# Side-chain swaps in a nanobody against an archaeal winged helix regulator

The starting design is a nanobody set against a winged helix-turn-helix transcriptional regulator from Archaea. All structures and binding outcomes here are computed predictions, and none comes from an experiment.

Target sequence: MSIDGVIRYSDCLINIVMVADAGCENMVTDKVKRELEMLKRHLIILKHVMENEPIGILKLAEETGIPSHKVRYSLRVLEQEGLIAASAPGAVTTERTEAFLRDLDIAIDGLQETVRGLKEIKLER

Starting nanobody, numbered sequentially along the chain: QVQLVESGGGLVQAEGSLRLSCLVSGDVPDLKTGGWYRQAPGKQREFVARINKNGRTKYADSVRGRFTISKDNSKKTLYLQMGSLQPEDTAVYYCRLFSSPPYWGQGTQVTVSS

The predicted pose of the binder on its target:
């Protein structure tokens, strides 16, 4: 029976007292970490659109170092949220972008507070 | 270390004009993207105008056609030319640099009398 594979996945909650299986804890939080990294990517791209609009996918990928398929995905998410729009010469911001930016610091502070609250949840040692 | 100082505000009659300046001092080699915001008493600060690295401009609907944002990189100065002023334009006007962290000026009062 593999302790490093299926056993670690299925036994994480039971074997918490041993070496504190970092793999299990990382699995639970990895989804949240991935979502935060995607948010970071969306915001980096939005910033570059604001600074360089109109701008296309290839130029954004070059400027940010982000692969073009991820740039395209982020632009689609930003467009769905109304923060950018397509135009002939490239992506541009909208009037909704300024409302979003006005509230962004409060939203990020809320995320920080939530993460800080996780540290205050005492799981038994 | 980076400071933004607005000037050119004051009292003006309706339909008049004013030109605001925002001098940027400190360790800023280039003006990149800059903008103007305003806050009337009892209201939230609102976007007025932005100019990006390419010289592209954006304006709030309420000022489009009446205000013109520009910049002069050699003087490290942002400008807001305000024409056809109305009493609704009365506010404290702030300049901003789009950077990390962002920089804000202290504001300059514009008052438009009817």
């Amino acid at each position: 029976m593999s302790i490093d594979g299926v056993i670690r996945y299925s036994d994480c909650l039971i074997n918490i007292v041993m070496v504190a299986d970092a793999g299990c804890e990382n699995m639970v939080t990895d989804k949240v970490k991935r979502e935060l990294e995607m948010l970071k990517r969306h915001l980096i791209i939005l910033k570059h659109v604001m600074e360089n609009e109109p701008i296309g996918i290839l130029k954004l990928a070059e400027e940010t170092g982000i692969p073009s398929h991820k740039v395209r995905y982020s632009l689609r998410v930003l467009e769905q949220e109304g923060l950018i729009a397509a135009s002939a010469p490239g992506a541009v911001t909208t009037e909704r972008t300024e409302a979003f930016l006005r509230d962004l610091d409060i939203a990020i502070d809320g995320l920080q507070e939530t993460v800080r609250g996780l540290k205050e949840i005492k799981l038994e040692r | 270390q980076v400071q933004l100082v607005e000037s050119g505000g004051g009292l003006v009659q309706a339909e008049g004009s004013l030109r605001l300046s925002c001098l940027v001092s400190g360790d800023v080699p280039d003006l990149k993207t800059g903008g103007w915001y305003r806050q009337a008493p009892g209201k939230q600060r609102e976007f007025v105008a932005r100019i990006n690295k390419n010289g592209r401009t954006k304006y709030a609907d309420s000022v489009r056609g009446r205000f013109t944002i520009s910049k002069d990189n050699s003087k490290k100065t942002l400008y807001l030319q305000m024409g056809s002023l109305q009493p609704e334009d009365t506010a404290v006007y702030y300049c901003r640099l789009f950077s990390s962290p962002p920089y804000w000026g202290q504001g300059t009062q514009v008052t438009v009398s009817s």

The binder leans mainly on CDR2. Its R50 forms salt bridges with target E53 and E98 and a hydrogen bond to T93. Binder N52, N54 and K58 hydrogen-bond to the target backbone, while R56 rests on target E53. From CDR3, F98 lies against target M50. In the framework, F47 meets target E98, and R64 pairs with target E95, which also has the like-charged binder D61 nearby.

Each candidate is compared with the template, the best design up to that point. Swaps always refer to the binder.

## F98→D

F98→D is predicted to impair binding. The CDR3 phenylalanine covers target M50, whereas the aspartate candidate finds no reliable pose. A short, charged side chain is probably a poor partner for methionine, especially among glutamates. The template keeps F98.

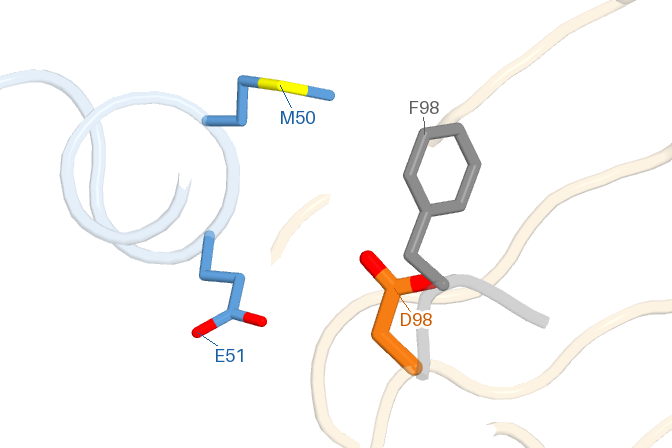
F98→D beside target M50 and E51, with the old side chain in gray, the new one in orange and target residues in blue. Only one of the repeated predictions is pictured each time, with dashes for its possible hydrogen bonds; the text follows the consensus of the predictions, so the two can differ.

## R50→P

With R50→P, computed binding goes down. Proline cannot reproduce the arginine's salt bridges to target E53 and E98 or its hydrogen bond to T93, and it may also distort the backbone. The complex is no longer modelled with confidence, and R50 stays.

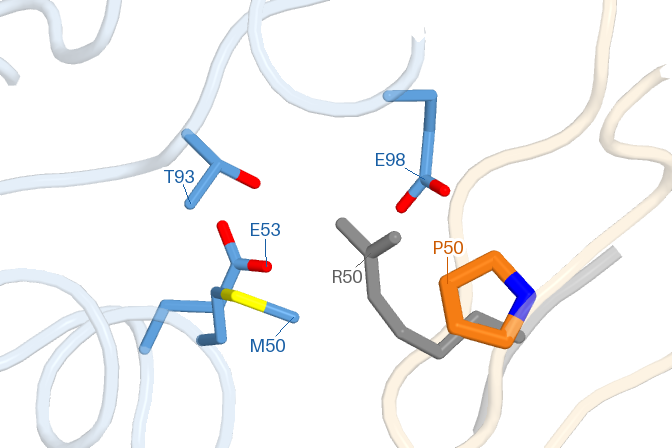
R50→P, superposed on the template's pose, with target M50, E53, T93 and E98.

## T33→V + R56→Q + K58→L

Together, T33→V + R56→Q + K58→L are predicted to be advantageous. In CDR1, valine settles against target M50 and E51, which threonine only grazes. In CDR2, glutamine retains the packing on target E53, and leucine trades lysine's hydrogen bond to the T93 backbone for contact with T94.

Elsewhere, binder N52 gains a hydrogen bond to the backbone of target M50, and binder K32 comes against target E51, near the like-charged K47. Closer nonpolar packing may explain the gain, but this comparison cannot credit any single swap. The candidate becomes the template.

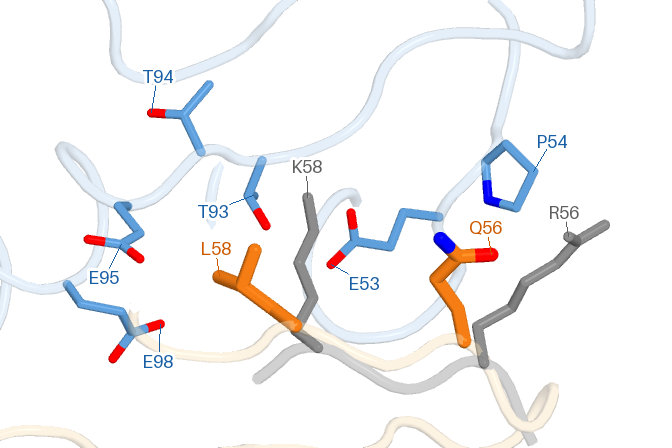
K58→L and R56→Q with target E53, P54, T93, T94, E95 and E98.

## K32→D

The predicted effect of K32→D is strongly negative. Acid in place of this CDR1 lysine might seem to suit nearby target K47, yet no convincing pose emerges. The lysine lies on target E51, which would plausibly repel an aspartate. K32 is retained.

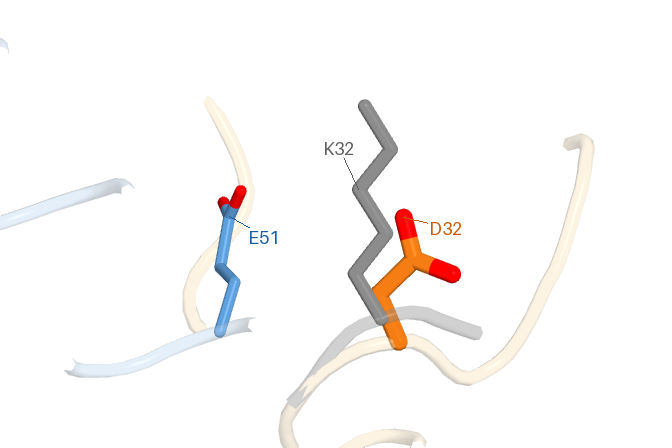
K32→D next to target E51.

## K32→R + N54→G + Y59→F

K32→R + N54→G + Y59→F is predicted to be tolerated, with little change in binding. Arginine only brushes target E51 and N52, glycine gives up the hydrogen bond to the backbone of target N52, and position 59 remains at the fringe of target E95.

Binder N52 loses its bonds to the backbone of target M50 and E51, but binder K53 forms new ones to the backbone of target N52 and E53. These changes may offset each other. The template stands.

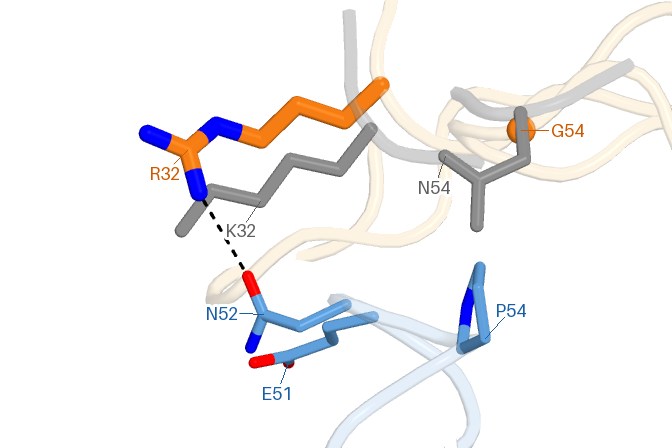
K32→R and N54→G, with the template superposed on the candidate's pose, near target E51, N52 and P54.

## V33→A

The V33→A candidate is inferior by the score. Valine packs against target M50 and E51, while alanine scarcely reaches M50. The pose shifts, and despite new contacts elsewhere, binder K32 leaves target E51 and binder R50 leaves target M50. Position 33 seems to need more bulk than a methyl group, and valine remains.

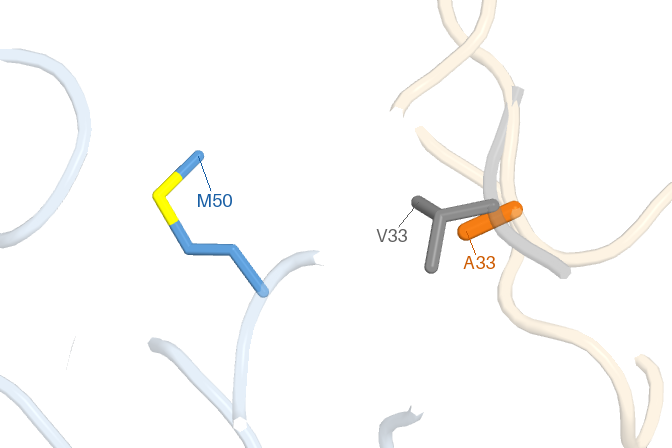
V33→A beside target M50, with the template superposed on the candidate's pose.

## R50→L + N52→D + N54→Q

R50→L + N52→D + N54→Q is predicted to be severely damaging, and no dependable pose results. Leucine cannot form the arginine's salt bridges. Aspartate lacks the amide donor with which binder N52 can bond to the backbone of target M50, E51 and E53, and glutamine lengthens the side chain bonded to target N52. Any of these could be responsible, and none is carried forward.

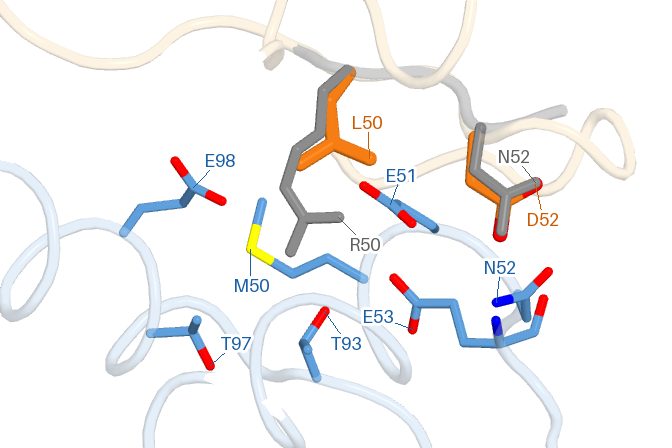
R50→L and N52→D, superposed on the template's pose, with target M50, E51, N52, E53, T93 and E98.

## K32→Q

Computed binding falls sharply with K32→Q. Glutamine removes the like-charge pairing with target K47 without introducing an acid, yet the candidate cannot be placed confidently. This suggests that a positive charge near target E51 matters, which fits the tolerated arginine-containing candidate. Lysine stays.

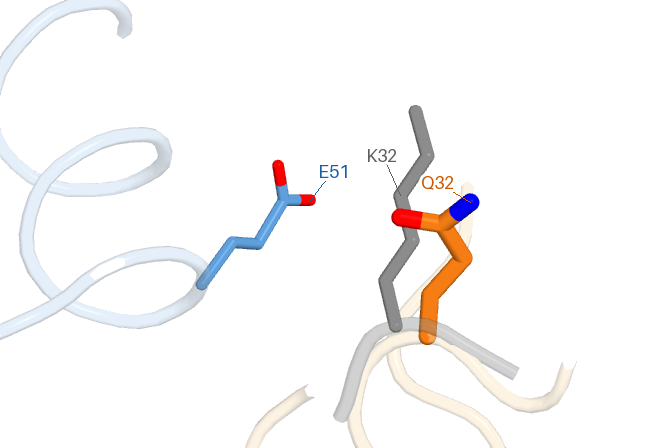
K32→Q next to target E51.

## V33→T

V33→T leaves predicted binding about level. Threonine exchanges valine's packing on target M50 and E51 for a hydrogen bond to the M50 backbone, and binder K32 moves from target E51 to bond with target N52. Either branched side chain apparently fills the space, so valine alone is unlikely to explain the earlier joint gain. The template keeps V33.

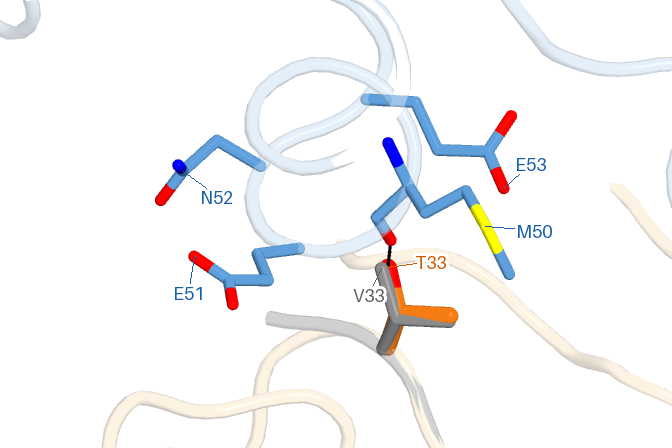
V33→T with target M50, E51, N52 and E53, the template superposed on the candidate's pose.

## N54→S

N54→S is predicted to impair binding greatly. The asparagine bonds to the backbone of target N52, and with serine the pose becomes uncertain. Losing that bond is an incomplete explanation, since the glycine-containing candidate loses it too. Asparagine and glycine both accommodate unusual turn geometry, so loop shape may be involved. N54 is kept.

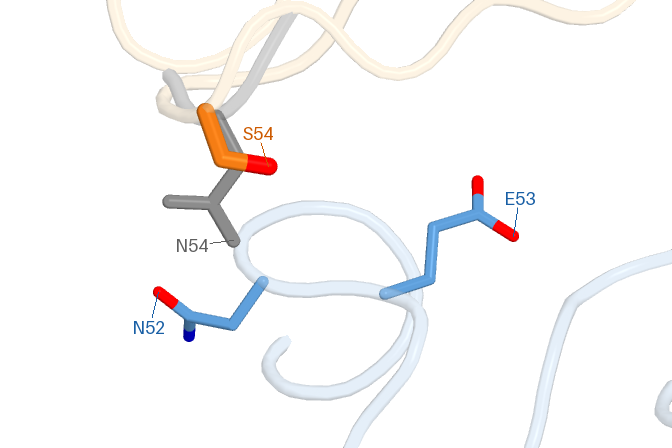
N54→S near target N52 and E53.

## F98→L

The predicted effect of F98→L is roughly neutral. Leucine makes only glancing contact with target M50, while binder N54 gains a hydrogen bond to the backbone of target E53. Set beside the aspartate result, this suggests that the site accepts a smaller side chain if it is nonpolar. The template is unchanged.

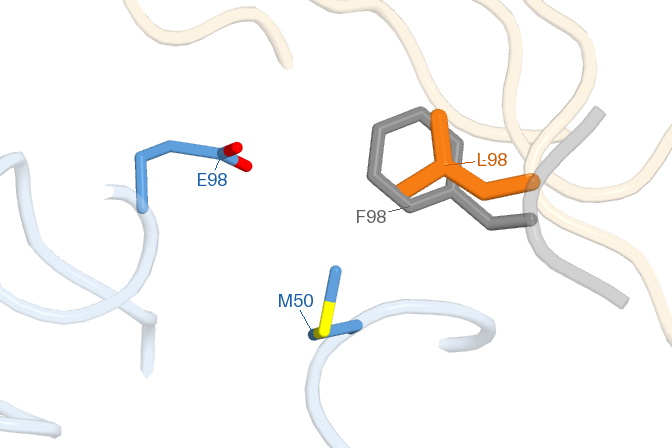
F98→L with target M50 and E98.

## K32→W

For K32→W, the predicted effect is heavily negative. A large ring replaces the lysine lying on target E51, and no trustworthy pose is found. Crowding may contribute, but the feature shared with aspartate and glutamine is the missing positive charge. K32 remains.

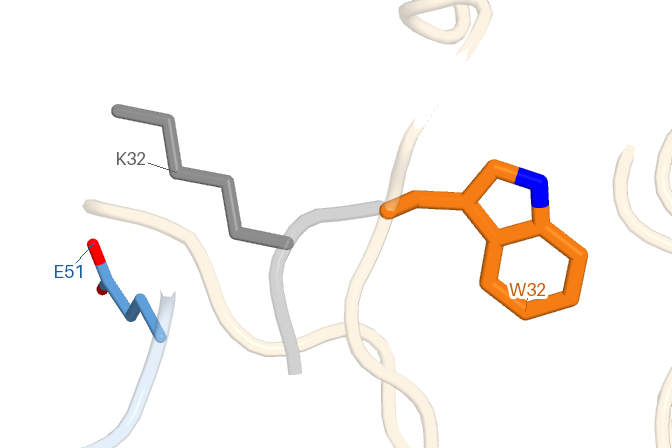
K32→W next to target E51.

## Q56→N

Q56→N is predicted to be tolerated, without gain. The shorter amide rests on target E53 just as glutamine does, so the extra methylene seems to contribute little. The swap is not adopted.

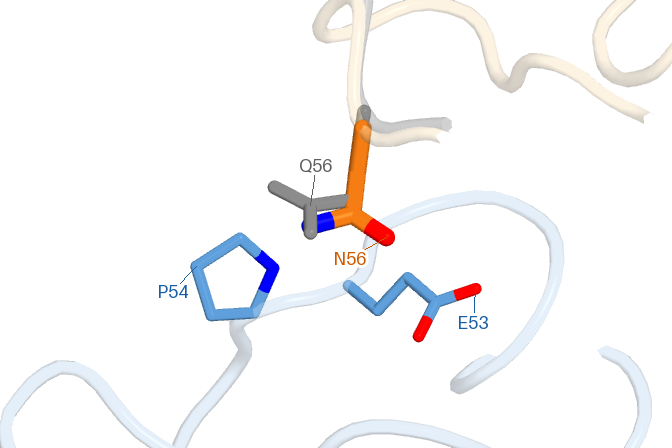
Q56→N with target E53 and P54.

## Q56→Y

Computed binding goes up substantially with Q56→Y. Glutamine packs only against target E53, whereas tyrosine also covers P54 in the same loop and V92 on a strand. Its broad ring probably buries a nonpolar patch that neither amide covers. This candidate becomes the template.

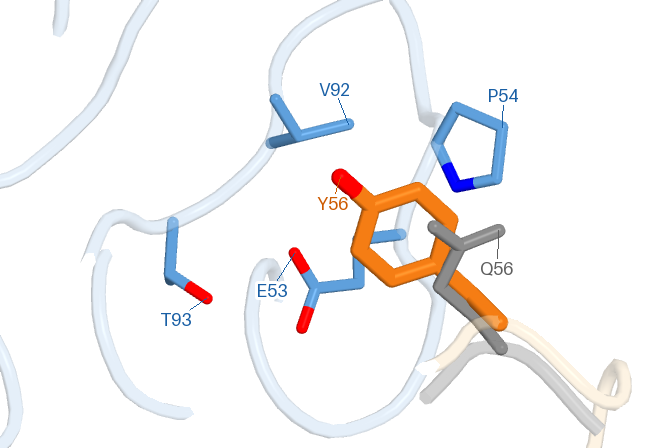
Q56→Y with target E53, P54, V92 and T93.

## F98→Y

F98→Y is predicted to improve binding. The ring stays on target M50 and now also meets target E98 and L101, with a hydrogen bond to E98. Binder R50 loses its packing on that glutamate but retains the salt bridge. The added hydroxyl appears to supply a polar anchor without sacrificing nonpolar contact, and Y98 enters the template.

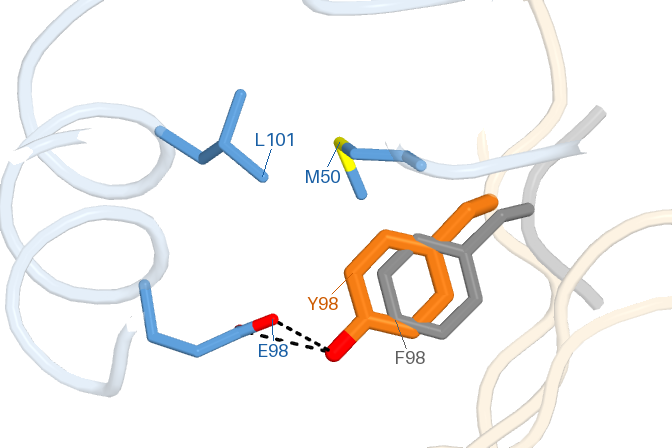
F98→Y with target M50, E98 and L101.

## N54→E + Y59→F + Y98→F

With N54→E + Y59→F + Y98→F, the candidate is inferior by the score. Glutamate touches target N52 but drops the hydrogen bond to its backbone, and position 59 still hardly reaches target E95. Phenylalanine keeps target M50 but loses the contacts with E98 and L101. Undoing an advantageous swap probably accounts for some of the decline, though the glutamate may add to it. The template is retained.

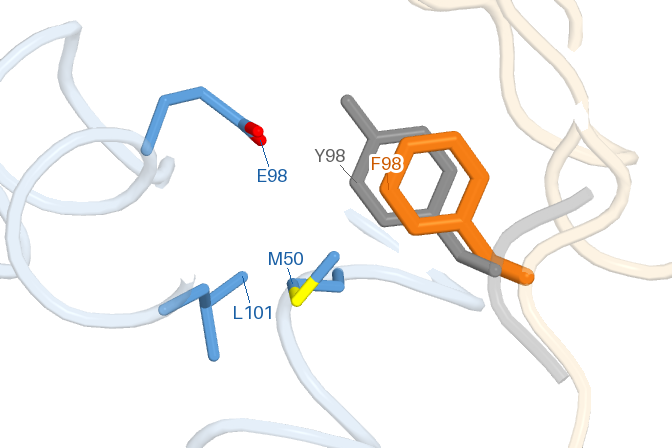
Y98→F with target M50, E98 and L101.

## The resulting design and what the target wants

The best design carries T33→V + R56→Y + K58→L + F98→Y. Its predicted binding is far better than that of the start, and its interface is modelled with moderate confidence.

Final nanobody: QVQLVESGGGLVQAEGSLRLSCLVSGDVPDLKVGGWYRQAPGKQREFVARINKNGYTLYADSVRGRFTISKDNSKKTLYLQMGSLQPEDTAVYYCRLYSSPPYWGQGTQVTVSS

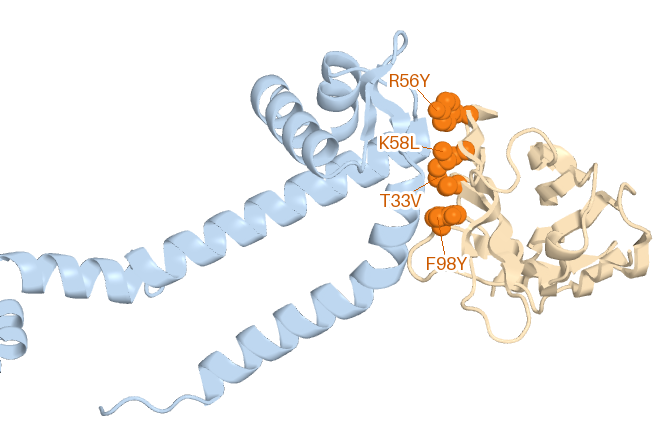
The whole final complex, with the target in pale blue, the binder in pale orange and side chains that differ from the start as orange spheres.

The predictions favor a polar core flanked by aromatic packing. At the center, binder R50 bridges target E53 and E98, while binder N52 and N54 bond to the target backbone from M50 to E53. Tyrosine is favored at binder position 56, over target P54 and V92, and at 98, where it covers target M50 and L101 and bonds to E98. Position 32 appears to need a positive charge near target E51, and 33 a small branched side chain, valine or threonine. L58 fits against target T94, although its contribution is never isolated.

The predictions disfavor aspartate, glutamine or tryptophan at binder position 32, alanine at 33, proline at 50, serine at 54 and aspartate at 98. The clearest computed gains come from keeping the polar core intact and extending contact around it.